Engineer: How does a small helical binder grip a surface where greasy side chains lie among charged and polar ones? The target is a nucleotide kinase from Bacillota, and the site spans a helix, neighbouring strands and a loop.

Target sequence: MHIFLTGEIQVGKSTIVDKALALCQVTYAGFRTYFGPDRGSPNRRLYLAAASGEKVYQEENSVVHFSENSPPQVFTERFDGYGAELVRCAGNQAQLIVMDECGSLEREALVFQQEILAAIEGPVPILGVIKQASSGWTDRIRCHPKVKLVSVCRENRDALPHIIALYLQQCL

Starting binder: MTKEELKQFFLDMLDIVMEKNKERLNKALAKLKKALKKKIAGPNITEARKKAAEALLEQAKEFDKKVNQ

Computed backbone of the complex, before any changes:
């Protein structure tokens, strides 16, 4: 059974993941996405990197460029290359696969999506995040029988890391 | 209290938290703590399993404090 968080933008979904991981002693792999030093700019970059380790802000791991006056530029080939590799290898590297965040930006990254869906069918538990304002390929995650979807709100977010950490410890 | 029963218990607690039902959450935590104390006191538990149950009990107590402050 996999746990995927959803909920409003900036409700703290990634913080819940980080806190849950700090409360249990499981090894983890997979991916995370994050903004860089330019996060306050309308011309900011979203990065994708390994879930464990230091945040990296390189051209090679930049997957989306946001612009004030045009649609986001999505580097689908970076999702399908580096992103897919992180997912494909994750189950052999760790007790837990982190997937923070799945959303609409990678909707054309079919290799990345296929690796995520294959990991969901696999034996290694997943702790993931799905962008609430997404549909299409992410509905295949939400509706998957192995996925427990958890809606995060301000009233429940403080309790969730503890429950999730306890559940993850029982998977081992 | 099997490993699968514990996993299902914590999955059910996620539902209880999403429903914002604090009374059900407190009852579920009380049942968990009682079951763990009974397991720790049991005559046939290995030392490794006892330590694991004690660690889980302490985590449940800490969570209980955070929910009820």
């Amino acid at each position: 059974m996999h746990i995927f968080l959803t909920g409003e933008i900036q409700v703290g979904k990634s913080t819940i993941v980080d806190k849950a991981l700090a409360l249990c002693q499981v090894t983890y792999a997979g991916f995370r996405t994050y903004f860089g030093p330019d996060r306050g700019s309308p011309n900011r970059r979203l990065y994708l990197a390994a879930a464990s380790g230091e945040k990296v802000y390189q051209e090679e791991n930049s997957v989306v460029h946001f612009s004030e006056n045009s649609p986001p530029q999505v580097f689908t080939e970076r999702f399908d290359g580096y992103g897919a590799e992180l997912v494909r290898c994750a189950g052999n590297q760790a007790q837990l696969i982190v997937m923070d965040e799945c959303g609409s930006l990678e909707r054309e990254a079919l290799v990345f999506q296929q690796e995520i869906l294959a990991a969901i069918e696999g034996p290694v538990p997943i702790l993931g995040v799905i962008k609430q304002a997404s549909s299409g390929w992410t509905d295949r995650i939400r509706c998957h029988p192995k996925v427990k979807l958890v809606s995060v709100c301000r009233e429940n977010r403080d309790a969730l890391p503890h429950i999730i950490a306890l559940y993850l410890q029982q998977c081992l | 209290m099997t490993k699968e029963e514990l996993k299902q218990f914590f999955l059910d607690m996620l539902d209880i938290v999403m429903e914002k039902n604090k009374e059900r959450l407190n009852k579920a935590l009380a049942k968990l703590k009682k079951a763990l104390k009974k397991k720790i006191a049991g005559p046939n538990i290995t030392e490794a399993r006892k330590k694991a149950a004690e660690a889980l009990l302490e985590q449940a107590k800490e969570f209980d404090k955070k929910v009820n402050q």

Analyst: It has to cover the nonpolar parts without burying charges that lack a partner. All structures and binding changes here are computed predictions, unconfirmed by measurement.

Engineer: Is the binder improved by p.Leu6Gln with p.Met18Trp?

Analyst: It appears not; predicted binding worsens greatly. In the binder's first helix, Leu6 rests on target Gln170, and Met18 on the strand residues Val150 and Ser151. The variant has no reliable placement. Glutamine is more polar and tryptophan bulkier, but their effects cannot be separated.

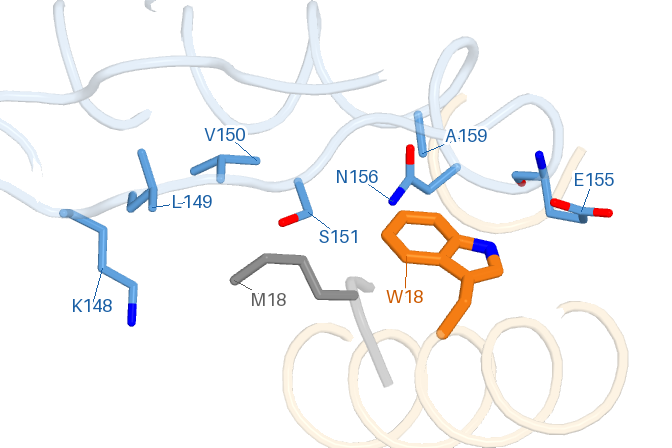
The p.Met18Trp substitution, overlaid on the earlier pose near target Val150 and Ser151, with the old side chain gray, the new one orange and target residues blue. Only one of the repeated predictions is pictured each time, with dashes for its possible hydrogen bonds; the text goes by what most predictions agree on, which may be fewer bonds.

Engineer: Following p.Phe10Ile, how does the binder compare with the parent sequence?

Analyst: It is predicted to bind far worse. Binder Phe10, in the first helix, lies against target Leu166, Tyr167 and Gln170. With isoleucine, no dependable pose emerges. The smaller, branched side chain may cover that patch poorly in this particular sequence.

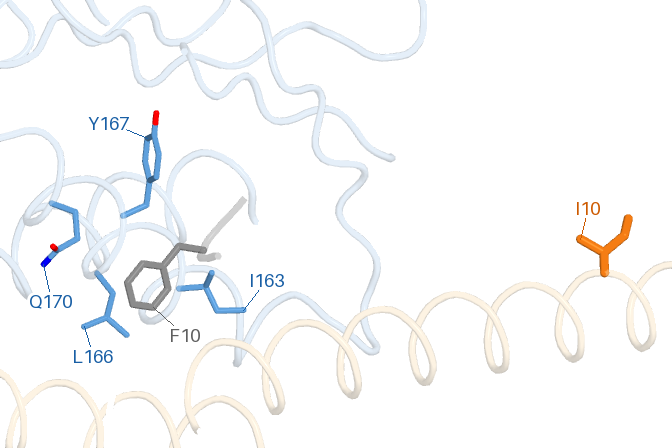
The p.Phe10Ile substitution, overlaid on the earlier pose beside target Ile163, Leu166, Tyr167 and Gln170.

Engineer: Should p.Phe10Lys go into affinity maturation?

Analyst: It is optional; predicted binding is about the same. The binder docks differently, with Lys10 against target Ile163 instead of the ring's former partners. Lysine's hydrocarbon stem may provide some packing, but this says little about its fit in the original pose. The parent sequence stays.

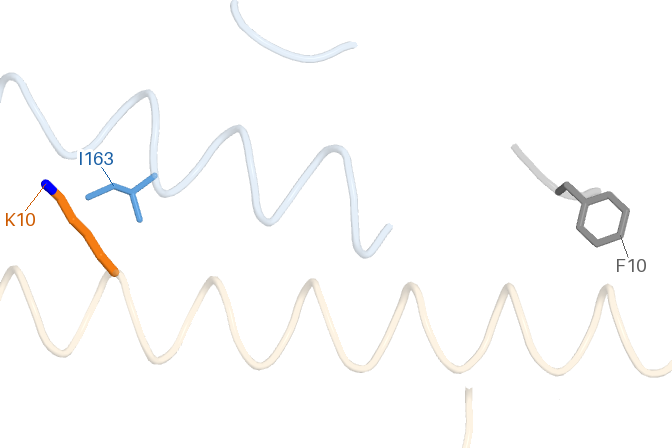
The p.Phe10Lys substitution near target Ile163, with the old binder overlaid on the new pose.

Engineer: How does p.Leu11Glu change binding?

Analyst: It erodes predicted binding. Binder Leu11, in the first helix, nestles against target Met1, Lys148 and Tyr167, whereas the glutamate variant cannot be placed with confidence. Despite the nearby lysine, stripping water from a carboxylate probably costs too much among these largely nonpolar surfaces.

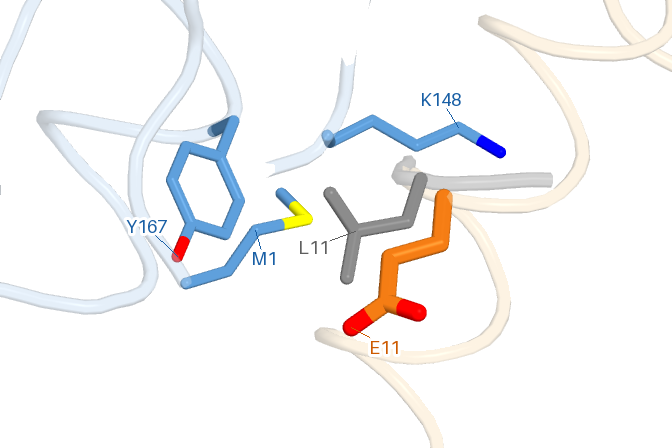
The p.Leu11Glu substitution with target Met1, Lys148 and Tyr167.

Engineer: Does p.Asp15Asn improve the binder?

Analyst: It appears not; predicted binding hardly changes. Binder Asp15, a helical turn further along, forms a salt bridge with target Lys148. Neutral Asn15 finds no lasting partner, and the pose shifts. The bridge may help orient the binder without being essential. Asp15 is retained.

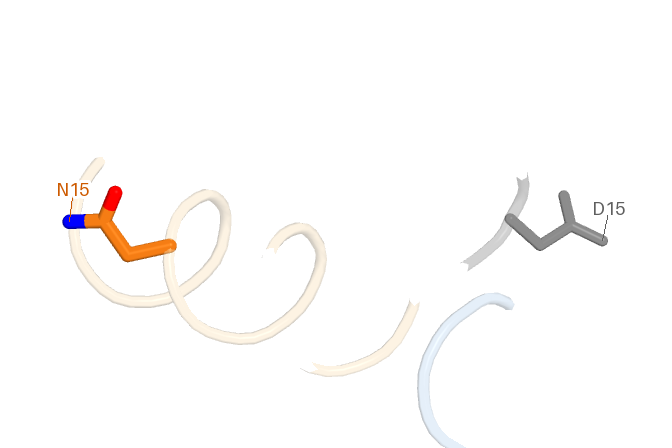
The p.Asp15Asn substitution, with the old binder overlaid on the new pose and no target residue close enough to draw.

Engineer: With p.Leu11Glu and p.Asp15Leu together, how does it compare?

Analyst: It is expected to bind far worse than the parent sequence. The substitutions remove both the leucine's packing and the aspartate's bridge to target Lys148, and no trustworthy pose remains. Glu11 alone does less harm, which suggests that Leu15 adds to the damage in this setting.

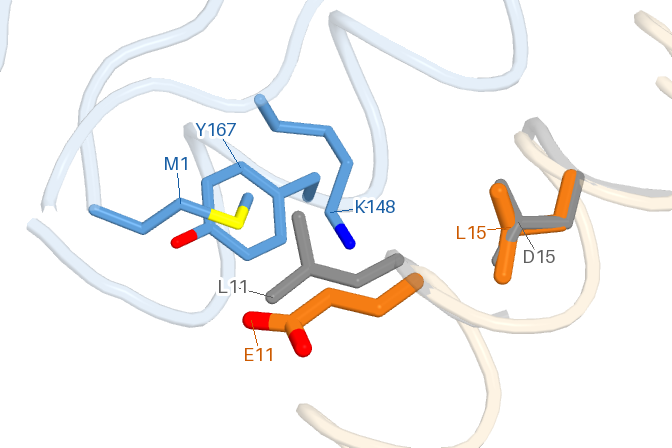
The p.Leu11Glu and p.Asp15Leu substitutions with target Met1, Lys148 and Tyr167.

Engineer: Is p.Phe10Tyr worth taking forward?

Analyst: No; it seems to undermine predicted binding severely. Tyrosine keeps the ring that meets target Leu166, Tyr167 and Gln170, yet the docking becomes uncertain. Its hydroxyl may be awkward to bury on a rigid ring, whereas lysine's flexible chain could reach water.

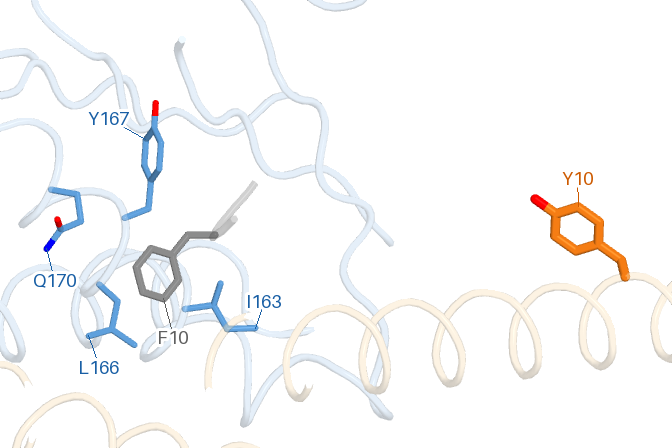
The p.Phe10Tyr substitution, overlaid on the earlier pose beside target Ile163, Leu166, Tyr167 and Gln170.

Engineer: What does p.Phe63His do to binding?

Analyst: It weakens it, by prediction. Phe63, in the binder's third helix, covers target Ala159, His162 and Ile163. The histidine variant has no well-defined placement, perhaps because a smaller, more polar ring suits the alanine and isoleucine surfaces less well.

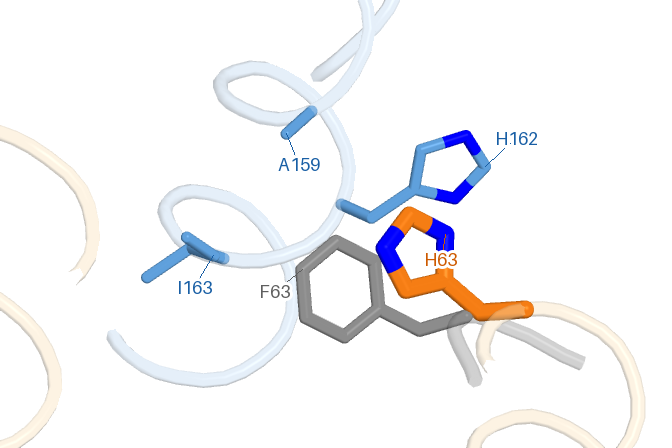
The p.Phe63His substitution, overlaid on the earlier pose beside target Ala159, His162 and Ile163.

Engineer: Is the binder improved by p.Val17Met?

Analyst: It appears not; modelled binding drops sharply. Binder Val17, late in the first helix, fits against target Asn156, Leu160 and Ile163. Methionine yields no reliable pose. Both side chains are nonpolar, so the likely difficulty is excess length in a snug space.

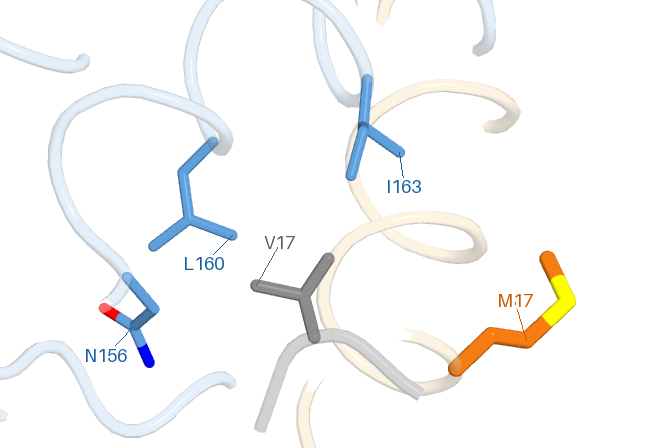
The p.Val17Met substitution, overlaid on the earlier pose beside target Asn156, Leu160 and Ile163.

Engineer: Following p.Phe10Glu and p.Leu14Lys, where does the binder stand?

Analyst: It is predicted to bind far worse than the parent sequence. Binder Leu14, midway along the first helix, touches target Ile3 and Ile163, while Phe10 covers the adjoining patch. With both charged, no convincing complex forms. Burying charge is a plausible cause, though neither substitution can be singled out.

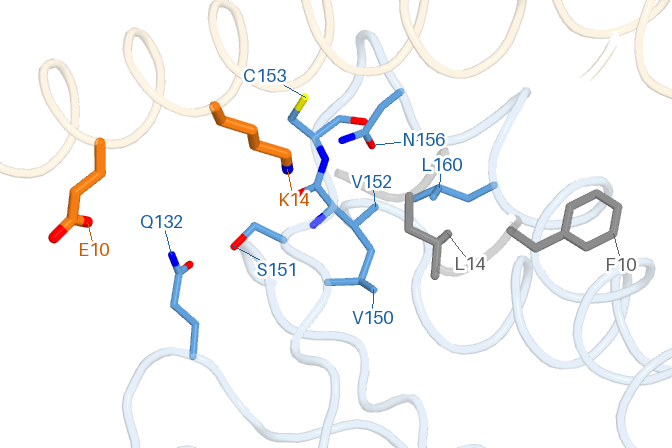
The p.Leu14Lys and p.Phe10Glu substitutions, overlaid on the earlier pose near target Val150, Asn156 and Leu160.

Engineer: Should p.Leu14Glu go into affinity maturation?

Analyst: No; it greatly undermines computed binding. Leucine's contacts with target Ile3 and Ile163 give way to an uncertain pose. This substitution isolates position 14, and suggests that it needs hydrocarbon, since isoleucines offer a charge no compensation for lost water.

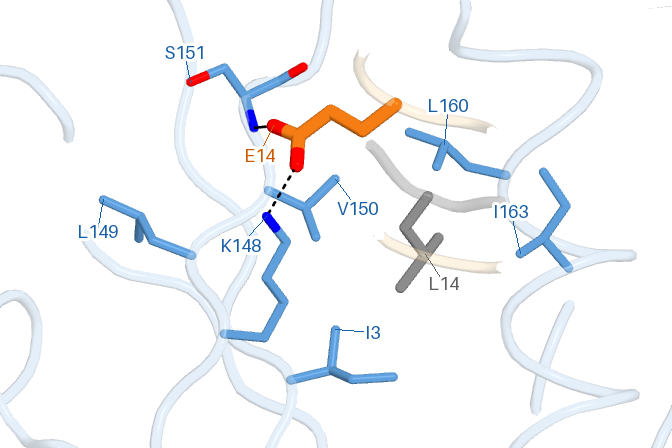
The p.Leu14Glu substitution with target Ile3, Val150, Leu160 and Ile163.

Engineer: How does p.Lys20Phe change binding?

Analyst: It boosts predicted binding. Binder Lys20, in the loop after the first helix, lies along target Glu155 and forms a salt bridge with it. Phe20 keeps only the packing, and binder Lys3 loses touch with target Cys171. An exposed bridge may be worth less than a ring covering glutamate's hydrocarbon stem. This variant becomes the parent sequence.

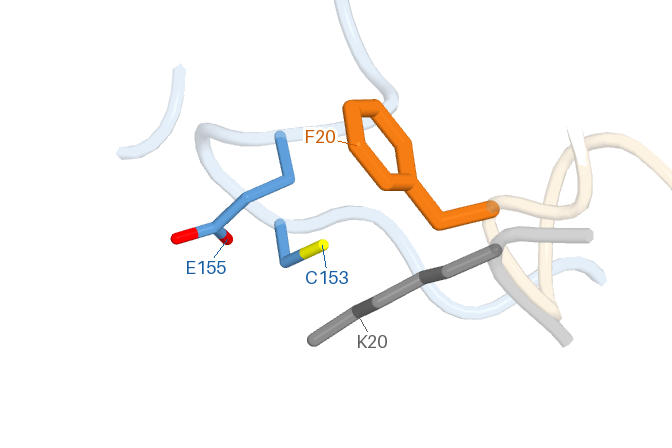
The p.Lys20Phe substitution with target Cys153 and Glu155.

Engineer: Do p.Phe10Ile and p.Asn21Asp together improve the binder?

Analyst: It appears so; predicted binding rises greatly. Binder Ile10 keeps the ring's partners and adds target Ile163. Loop position 21 has no steady target contact before or after. Binder Leu14 gains target Val150 and binder Leu56 gains Gln170, while binder Leu11 and Met18 leave Lys148 and Ser151, respectively.

Ile10 fares very poorly in the starting sequence, so its fit seems to depend on Phe20, Asp21 or both. Neither new substitution earns the credit alone, and both join the parent sequence.

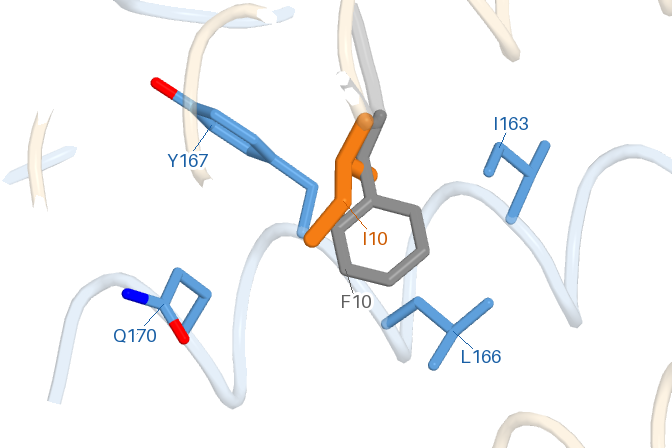
The p.Phe10Ile substitution with target Ile163, Leu166, Tyr167 and Gln170.

Engineer: After p.Lys66Asp, how does it compare with that parent sequence?

Analyst: It binds worse in the prediction. Lys66, in the binder's third helix, leans on target His162. Asp66 keeps that contact and adds a hydrogen bond to it, but brings negative charge near target Asp158. Repulsion may outweigh the new bond.

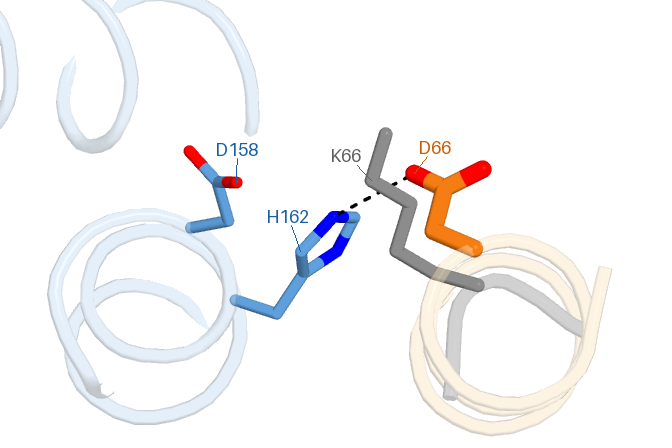
The p.Lys66Asp substitution with target Asp158 and His162.

Engineer: Should p.Ala60Glu with p.Lys66Thr be taken forward?

Analyst: No; predicted binding suffers badly. Ala60, also in the binder's third helix, just grazes target Leu166, and Glu60 makes no lasting contact. Thr66 touches target Asp158 instead of His162. Binder Ile10 loses target Gln170, and binder Leu14 loses Val150. Adding an acid near leucine or removing a positive charge near Asp158 could each contribute.

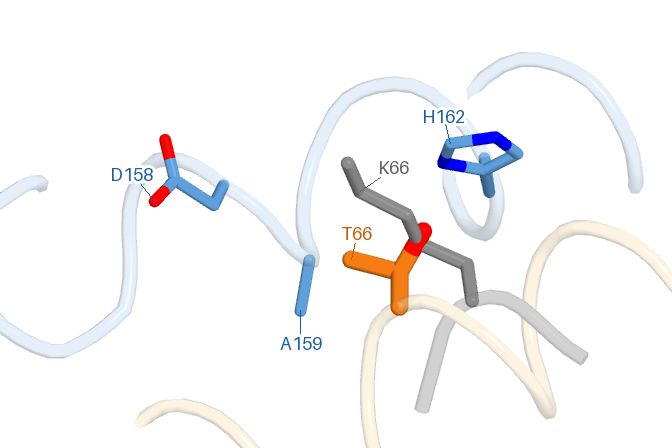
The p.Lys66Thr substitution with target Asp158, Ala159 and His162.

Engineer: What do p.Leu11Tyr and p.Met13Ile do to binding?

Analyst: They erode it, according to the prediction. Binder Tyr11 keeps leucine's partners, target Met1 and Tyr167, adds Ile3 and Lys148, and hydrogen-bonds to the backbone of His2 and Lys148. Ile13, in the same helix, touches target Ile163 as methionine does. However, binder Val17 loses Ile163, and binder Leu56 and Gln59 lose target Gln170 and Gln169. Local gains may disturb the wider fit, though either substitution could be responsible.

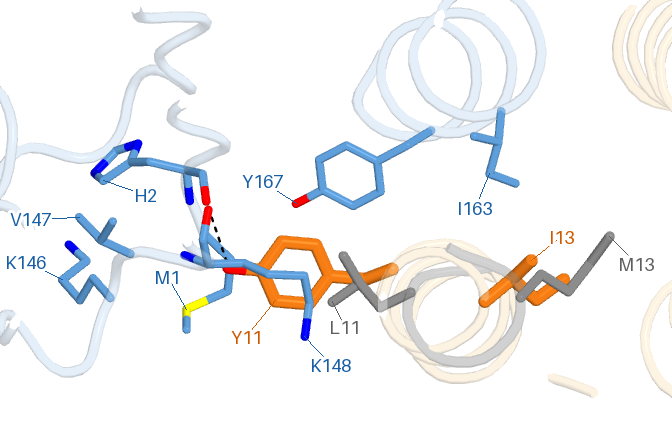
The p.Leu11Tyr and p.Met13Ile substitutions with target Met1, His2, Lys148, Ile163 and Tyr167.

Engineer: Is the binder improved by p.Leu25Arg?

Analyst: It appears so; predicted binding is far stronger. Neither leucine nor arginine at this position in the binder's second helix holds any steady target contact. Elsewhere, binder Val17 gains packing and a backbone hydrogen bond with target Asn156, and binder Leu11 trades Met1 for Lys148, while binder Lys3 and Ile10 lose their links to Gln170. The contacts do not explain the gain; an effect on the binder's own fold is possible. Arg25 is carried forward.

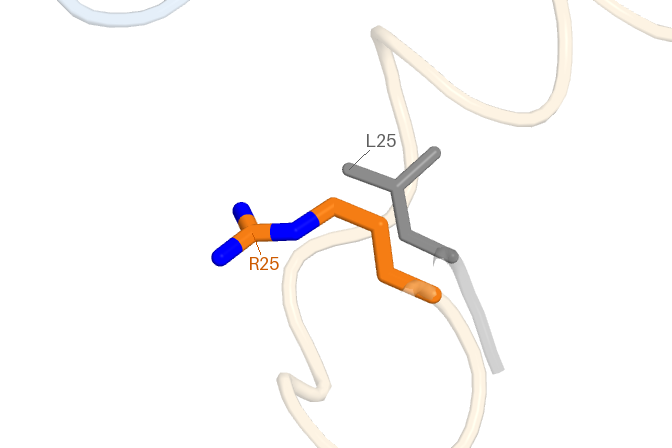
The p.Leu25Arg substitution, with the old binder overlaid on the new pose and no target residue close enough to draw.

Engineer: Which design is best overall?

Analyst: The one combining p.Phe10Ile, p.Lys20Phe, p.Asn21Asp and p.Leu25Arg. It is predicted to bind far better than the starting design, with a confidently modelled interface.

Final binder: MTKEELKQFILDMLDIVMEFDKERRNKALAKLKKALKKKIAGPNITEARKKAAEALLEQAKEFDKKVNQ

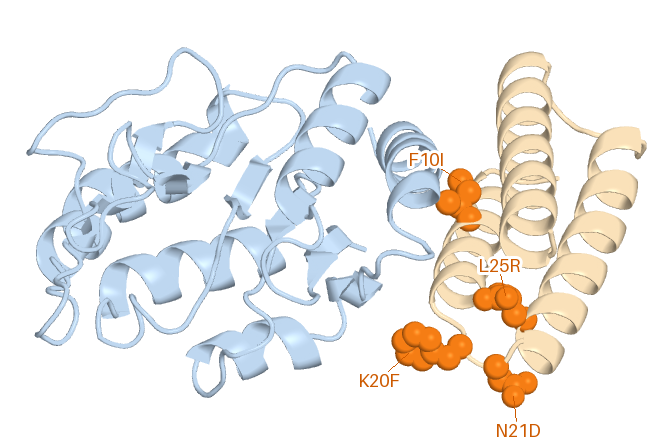
The whole final complex, with the target pale blue, the binder pale orange and side chains that differ from the start as orange spheres.

Engineer: So what does this target want from a binder?

Analyst: The predictions favor a nonpolar face on the binder's first helix: Ile10, Leu11, Met13, Leu14 and Met18, covering target Ile163, Leu166, Tyr167, Val150 and the stem of Lys148. Position 17 suits compact valine beside target Asn156. From the third helix, binder Ala55 and Leu56 meet Leu166, and Gln59 meets His162 and Ile163.

At the edges, binder Lys66 pairs with target Asp158, and the seemingly less critical Asp15 with Lys148. The predictions also favor Phe20, Arg25 and Ile10 accompanied by Asp21, although positions 20, 21 and 25 make no steady target contact in the final model.

They argue against acids at binder positions 11, 14 and 66, methionine at 17, histidine in place of Phe63, and tyrosine at 10, a position whose preferences depend on the surrounding sequence.